Interviewer: The target is a YbaK/aminoacyl-tRNA synthetase-associated domain-containing protein from Candidatus Woesebacteria: MKTFESIKTNLETKGVKFEVVTFIDTAVSARTEDTSLEHNYNPNNSIKTLVISTNDGYKGIILKGSDRIDQPKLKAIVGKWRVVDSDTLQKELAYVPGTICPLDLDMPIIIDKSALDLKIWSMGAGANNKGFNIEVTEVLKHLSEHKIEAVRLEV

The site spans helices, strands and loops. Our starting binder is a nanobody, numbered sequentially along its chain: QVQLVESGGGLVQAGDSLRLSCAASGLTSGPYEMGWFRQAPGREREFVASIFWGGGSTYGTDSVKGRFAISRDNAKNTMYLQMNSLKPEDTAVYYCAASDDGSWFGHFDYWGQGTQVTVSS

Here is the predicted structure of the unmutated complex.
């Protein structure tokens, strides 16, 4: 099972520059933290990382935390797909659900182009109360093979 | 449109049981995770319990462990909260919440309107 420490070590080994953040967490273990004092987190910088299954294997999808996938747009790029469920994520990818760090993924990644409007990404770090702030330019240096597409649902 | 509809709240005496239900509709791929939160007057909303739809793993806050049990019916897209040995401090509005993409642990995009649970001494 991936942990905050194992992922942090992986990023350090790769030479990734990052800042650690602590999040308010609706899970049991983090409920006593006073997030009114969390000074290094801006929710507008939040991204989400999804793992999807396709006929060609697993792929990572990155989009802004406030955005949702436009299903027809993504289908046009990857064919039939579904979000990998929590059981498969744990058993096959060793992630606690909801804690994916995209720099720790070893699979092709699609970035929604509007996420590149941000300068800093706040992302999962393998634990329900931890995240990383990383400059987008630094992310792009270290990310697995990726392509940029328009896949978010437009409002 | 995603809708979450809670039911099963009411007025009960300390030591009684209640079963809350939350029916989810409008989630194209179904829920990824569903959860219960509660809010007493003048207090912040707090996490009670959650369940993952794929594997059925559950989490619950310490104050309700051993007394509350969360479960689901995948065929009906319905989550349940069985509340046993109710105490006056369990009095709150109980909210159903759902996530359909698993993007962040404990992050819920959809919320119900809530159902009142009142436990008298």
């Amino acid at each position: 099972m991936k942990t905050f420490e194992s992922i942090k070590t992986n990023l350090e080994t790769k030479g990734v520059k990052f800042e650690v953040v602590t999040f308010i967490d609706t899970a049991v273990s983090a409920r006593t933290e006073d997030t009114s004092l969390e000074h290094n987190y801006n929710p507008n910088n939040s991204i989400k990382t999804l793992v999807i299954s396709t006929n060609d294997g697993y792929k990572g999808i990155i989009l802004k935390g406030s955005d949702r996938i436009d299903q027809p747009k993504l289908k046009a790029i990857v064919g039939k797909w579904r979000v990998v469920d929590s059981d498969t994520l744990q058993k096959e990818l060793a992630y606690v659900p909801g804690t994916i760090c995209p720099l720790d993924l070893d699979m092709p990644i699609i970035i929604d182009k509007s996420a590149l409007d941000l300068k800093i990404w706040s992302m999962g770090a393998g634990a329900n109360n931890k995240g990383f702030n990383i400059e987008v330019t630094e992310v792009l240096k270290h990310l697995s093979e990726h392509k940029i597409e328009a896949v978010r649902l437009e409002v | 449109q995603v809708q979450l509809v809670e039911s099963g709240g009411g007025l009960v005496q300390a030591g009684d049981s209640l079963r809350l239900s939350c029916a989810a509709s409008g989630l194209t791929s179904g829920p990824y995770e569903m959860g219960w939160f509660r809010q007493a007057p003048g207090r912040e909303r707090e996490f009670v319990a959650s369940i993952f739809w794929g594997g059925g793993s559950t989490y619950g806050t310490d104050s309700v462990k051993g007394r509350f049990a969360i479960s689901r019916d995948n065929a009906k897209n319905t989550m349940y909260l069985q509340m046993n040995s109710l105490k006056p401090e369990d009095t709150a509005v109980y909210y159903c919440a759902a996530s359909d993409d698993g993007s962040w642990f404990g992050h819920f995009d959809y919320w119900g309107q809530g159902t009142q649970v009142t436990v008298s001494s």

Designer: Every structure and binding verdict here comes from computation, not experiment.

Interviewer: The binder's F52, in CDR2, rests against target S86 and P97, while its D100, in CDR3, forms a salt bridge with target R68. Does F to V at position 52, with D to W at position 100, tighten binding?

Designer: No, predicted binding is weaker, with no reliable pose. Losing either the ring or the charge could be responsible.

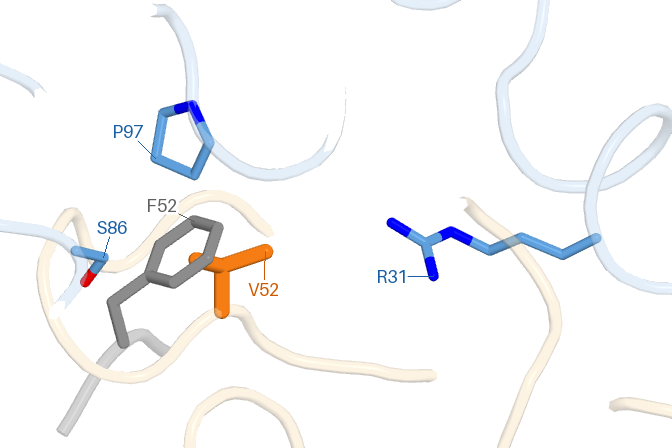
F to V at position 52, old side chain gray and new orange, with target R31, S86 and P97 in blue. Each close-up shows one of several predicted models, with close polar atoms joined by dashes; the text follows the consensus of the predictions, so the two can differ.

Interviewer: Should we expect improvement from F to N at position 52 alone?

Designer: No, expect a decline. The mutant's placement is uncertain, but a small amide probably covers the target's proline less well than a ring.

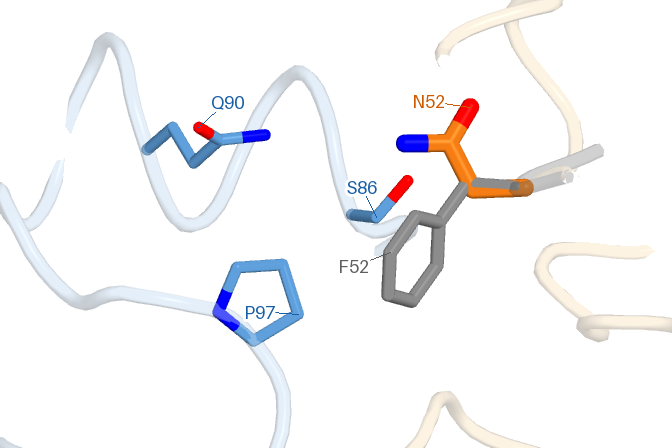
F to N at position 52, overlaid on the earlier pose, with target S86, Q90 and P97.

Interviewer: Binder Y32, in CDR1, grazes target V83 through S86. Would Y to I at position 32, plus F to I at position 52, help?

Designer: Probably not; it looks worse and docks unconvincingly. Hydrophobicity alone apparently cannot replace this aromatic pair.

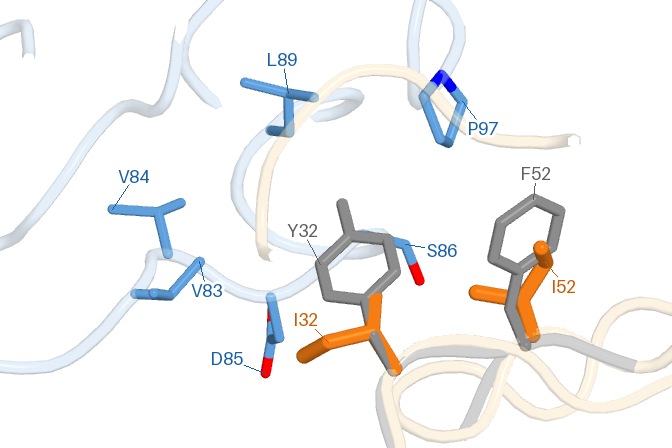
Y to I at position 32 and F to I at position 52, overlaid on the earlier pose near target V83 through S86 and P97.

Interviewer: Binder Y110, in CDR3, hydrogen-bonds to target R68. Does Y to S at position 110 strengthen binding?

Designer: No, modelled binding weakens and the pose is unclear. Serine is probably too short to reach the arginine.

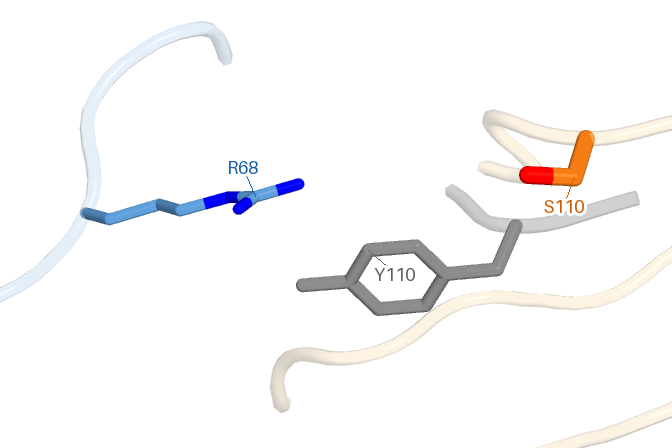
Y to S at position 110, with target R68.

Interviewer: Should we expect a gain from Y to N at position 32 alone?

Designer: No, expect a decline, without a dependable pose. The tyrosine's light contacts don't readily explain this.

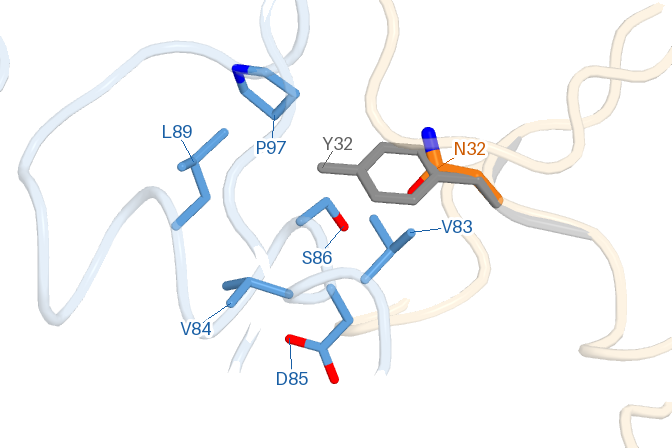
Y to N at position 32, overlaid on the earlier pose near target V83 through S86.

Interviewer: Binder S29, in CDR1, brushes target Q71. Would S to D at position 29 be better?

Designer: Probably not; it looks unchanged. The pose shifts, the aspartate skims target R82, and binder Y59 gains packing and a hydrogen bond with target N128. The starting design remains the current lead.

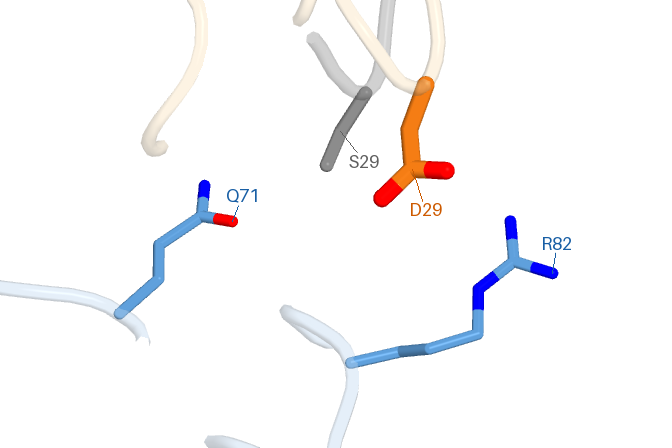
S to D at position 29, with target Q71 and R82.

Interviewer: Binder F105, in CDR3, contacts target A27, G98 and N128, with a backbone hydrogen bond to G98. Does F to Y at position 105, with Y to L at position 110, tighten binding?

Designer: No, it is predicted to loosen, with no trustworthy placement. Leucine's side chain cannot hydrogen-bond to target R68, though the added hydroxyl at 105 might also hurt.

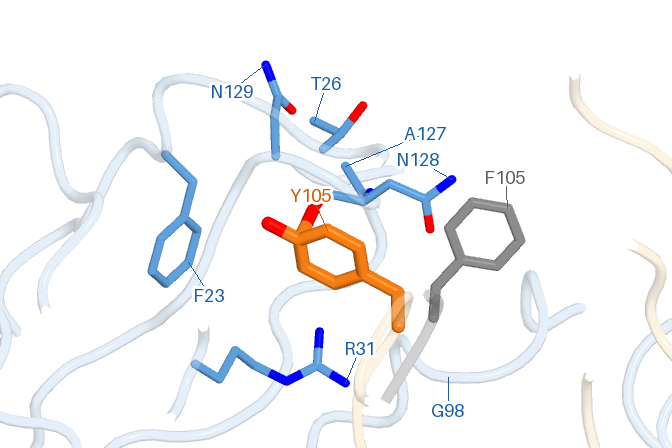
F to Y at position 105, with target F23, R31, G98 and N128.

Interviewer: Binder S103, in CDR3, leans on target K48. Should we expect improvement from S to G at position 103?

Designer: Yes, improvement is expected, and this becomes the current lead. The glycine lightly meets target K48, T49, L50 and G98. The pose shifts, bringing the binder's framework F47 against target A27 and its W104 against target R31 and S46. Glycine's small size or flexibility may let the loop settle better.

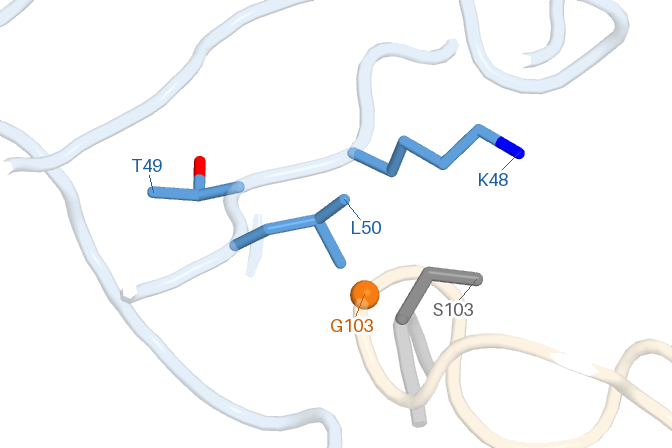
S to G at position 103, with target K48, T49 and L50.

Interviewer: Binder D100 and D101 both pair with target R68, and D101 also bridges to target K48 and touches L50. Would D to K at position 100 and D to L at position 101 help?

Designer: Probably not; it looks far worse, and no clear pose emerges. Removing both acids and adding a positive charge likely suits this basic patch poorly.

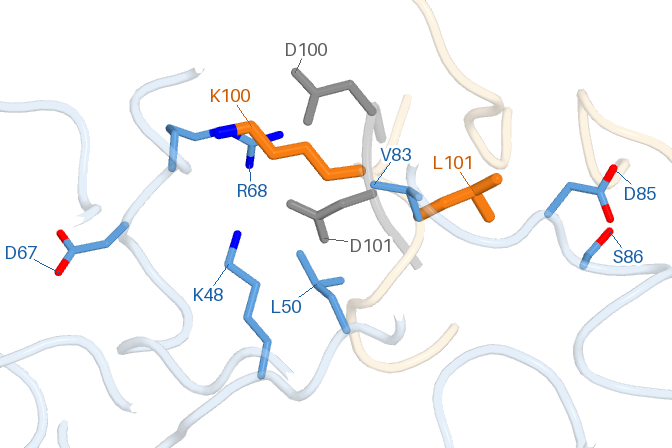
D to K at position 100 and D to L at position 101, overlaid on the earlier pose near target K48, L50 and R68.

Interviewer: Binder G55, in CDR2, grazes target S86 and D87. In CDR3, G106 brushes target S29 and A30, and D109 salt-bridges to target R68. Do G to A at position 55, G to V at position 106 and D to H at position 109 tighten binding?

Designer: Yes, predicted binding is far tighter, making this the current lead. A55 nestles against target S86 and forms a backbone hydrogen bond to it, V106 meets target R31, and H109 lies against target R68. The pose shifts, and binder E33 gains a salt bridge with target R31, while losses include binder D101's bridge to target R68. Better engagement of R31 and S86 may explain the gain, but no substitution can be credited alone.

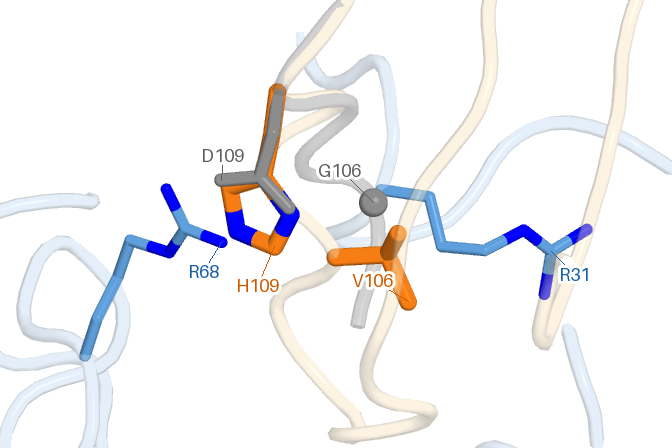
G to V at position 106 and D to H at position 109, with the old binder overlaid on the new pose beside target R31 and R68.

Interviewer: Binder Y32 now contacts target V83, D85 and S86; binder G102 skims target L50 and G98; and binder F105 meets target A30, S46 and G65. Should we expect gains from Y to F at position 32, G to Y at position 102 and F to L at position 105?

Designer: No, expect a steep decline. F32 meets target P97, and L105 meets target Y41. Y102 lodges against target L50, V83 and L89, hydrogen-bonding to V51's backbone. But binder F52 and A55 lose their packing against target S86, so the added bulk may displace CDR2.

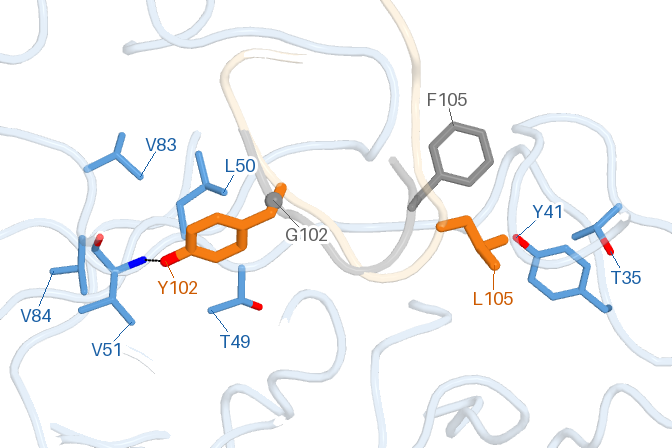
G to Y at position 102 and F to L at position 105, with target Y41, L50, V51 and V83.

Interviewer: Binder F52 still covers target S86 and P97. Would F to N at position 52 improve the current lead?

Designer: Probably not; it looks worse. The asparagine touches target P97 and hydrogen-bonds to its backbone, but both it and binder A55 lose hold of target S86. The new bond apparently cannot compensate.

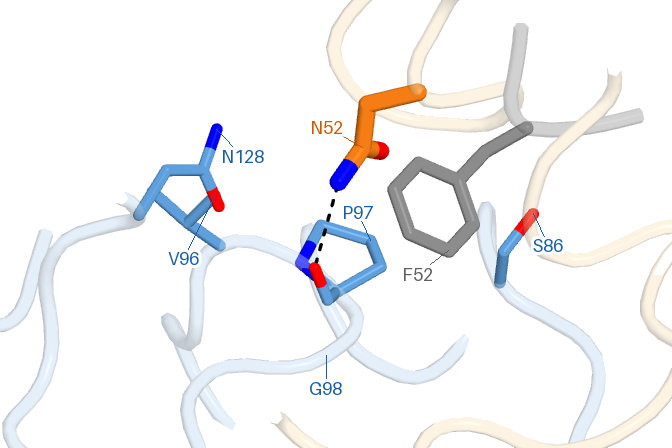
F to N at position 52, with target S86, P97 and N128.

Interviewer: Binder A55 holds target S86, and binder F105 sits by target A30. Does combining F to N at position 52, A to G at position 55 and F to G at position 105 strengthen binding?

Designer: No, computed binding is far weaker. Only glancing contacts remain at these positions: N52 with target P97 and N128, G55 with target Q90, and G105 with target A27, R31 and S46. Binder V106 also leaves target R31. Too much packing surface is probably gone.

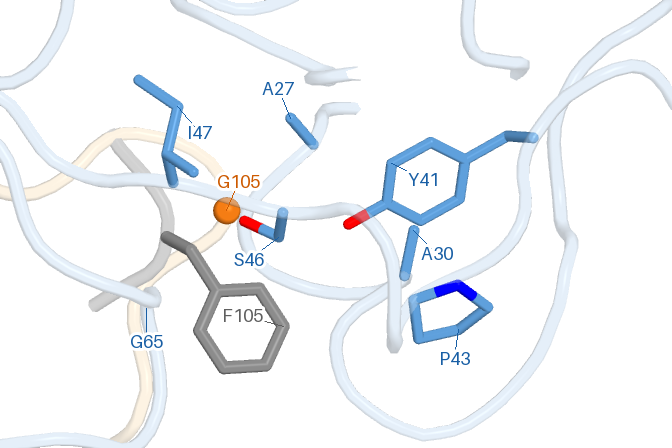
F to G at position 105, with target A27, A30, S46 and G65.

Interviewer: Binder E33, in CDR1, pairs with target R31. Should we expect improvement from E to S at position 33?

Designer: No, expect a large decline, with the pose unresolved. Short, neutral serine cannot form that salt bridge, which suggests the bridge is an anchor.

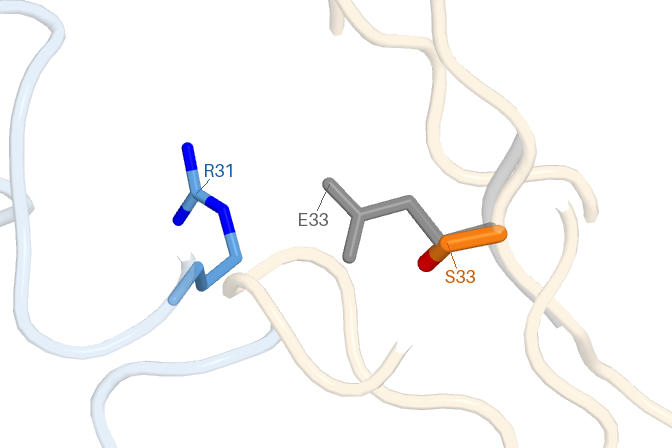
E to S at position 33, overlaid on the earlier pose, with target R31.

Interviewer: Binder S29 now lacks a steady partner, while binder F105 contacts target A30, S46 and G65. Would S to Q at position 29 and F to M at position 105 be better?

Designer: Probably, yes, and this becomes the current lead. Q29 lies along target R82 and hydrogen-bonds to V83's backbone. M105 fits against target F23, A30 and Y41. Glutamine's reach and methionine's flexibility may both help, though their effects aren't separated.

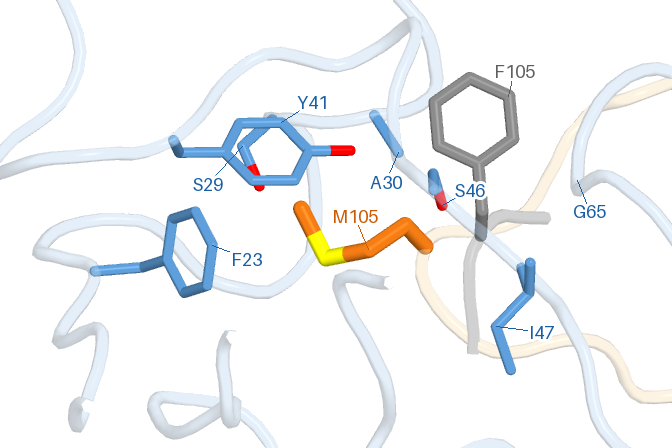
F to M at position 105, with target F23, A30 and Y41.

Interviewer: In CDR2, S50 grazes target R31, and F52 rests on target S86 and P97. Do S to T at position 50 and F to L at position 52 tighten binding?

Designer: No, it is predicted to weaken. L52 keeps the same partners, but T50 has no stable contact. Binder Y59 loses its hydrogen bond to target N128, and binder V106 its packing with target R31. Either substitution might disturb the surrounding fit.

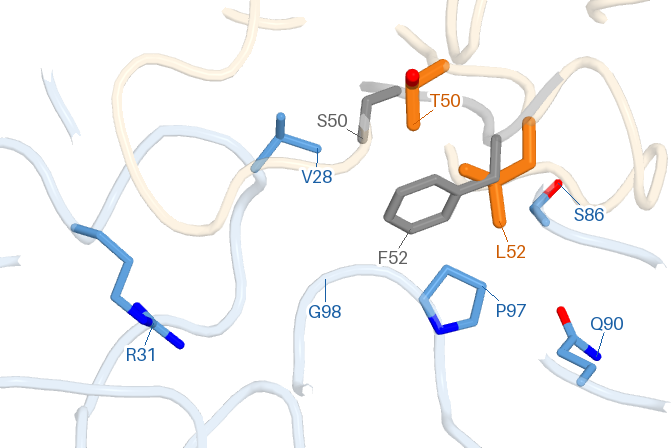
S to T at position 50 and F to L at position 52, with target R31, S86 and P97.

Interviewer: Which design comes out best?

Designer: The one carrying Q29, A55, G103, M105, V106 and H109. It is predicted to bind far better than the start, with a confidently modelled interface: QVQLVESGGGLVQAGDSLRLSCAASGLTQGPYEMGWFRQAPGREREFVASIFWGAGSTYGTDSVKGRFAISRDNAKNTMYLQMNSLKPEDTAVYYCAASDDGGWMVHFHYWGQGTQVTVSS

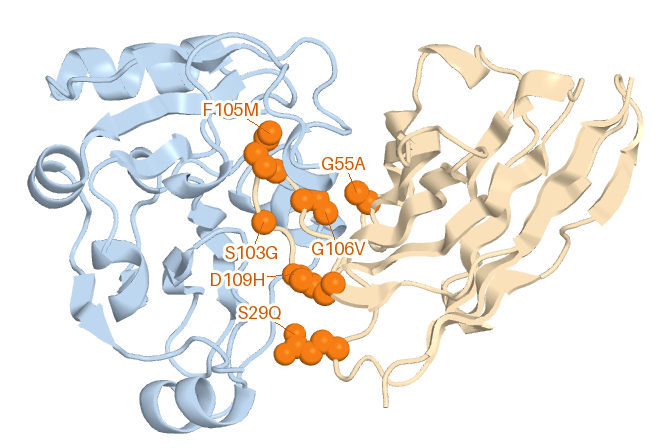
The final complex, target pale blue and binder pale orange, with side chains that differ from the start as orange spheres.

Interviewer: What does this target want from a binder?

Designer: The predictions favor an acid at binder position 33 facing target R31, phenylalanine at 52 over target S86 and P97, tyrosine at 110 reaching target R68, tyrosine at 32, and glycine at 103. Single substitutions support each.

Combined substitutions suggest glutamine at binder position 29, alanine at 55, nonpolar methionine and valine at 105 and 106, histidine at 109, and an acid at 101 for target K48. Binder W104 packs broadly around target F23, Y41 and M123, though no mutant tests it.

The predictions disfavor replacing the binder's ring at 52, neutralizing 33, or stripping the acids from 100 and 101 together. Bulk at 102 and glycine at 105 are also suspect, as are new contacts gained at the expense of the hold on target S86.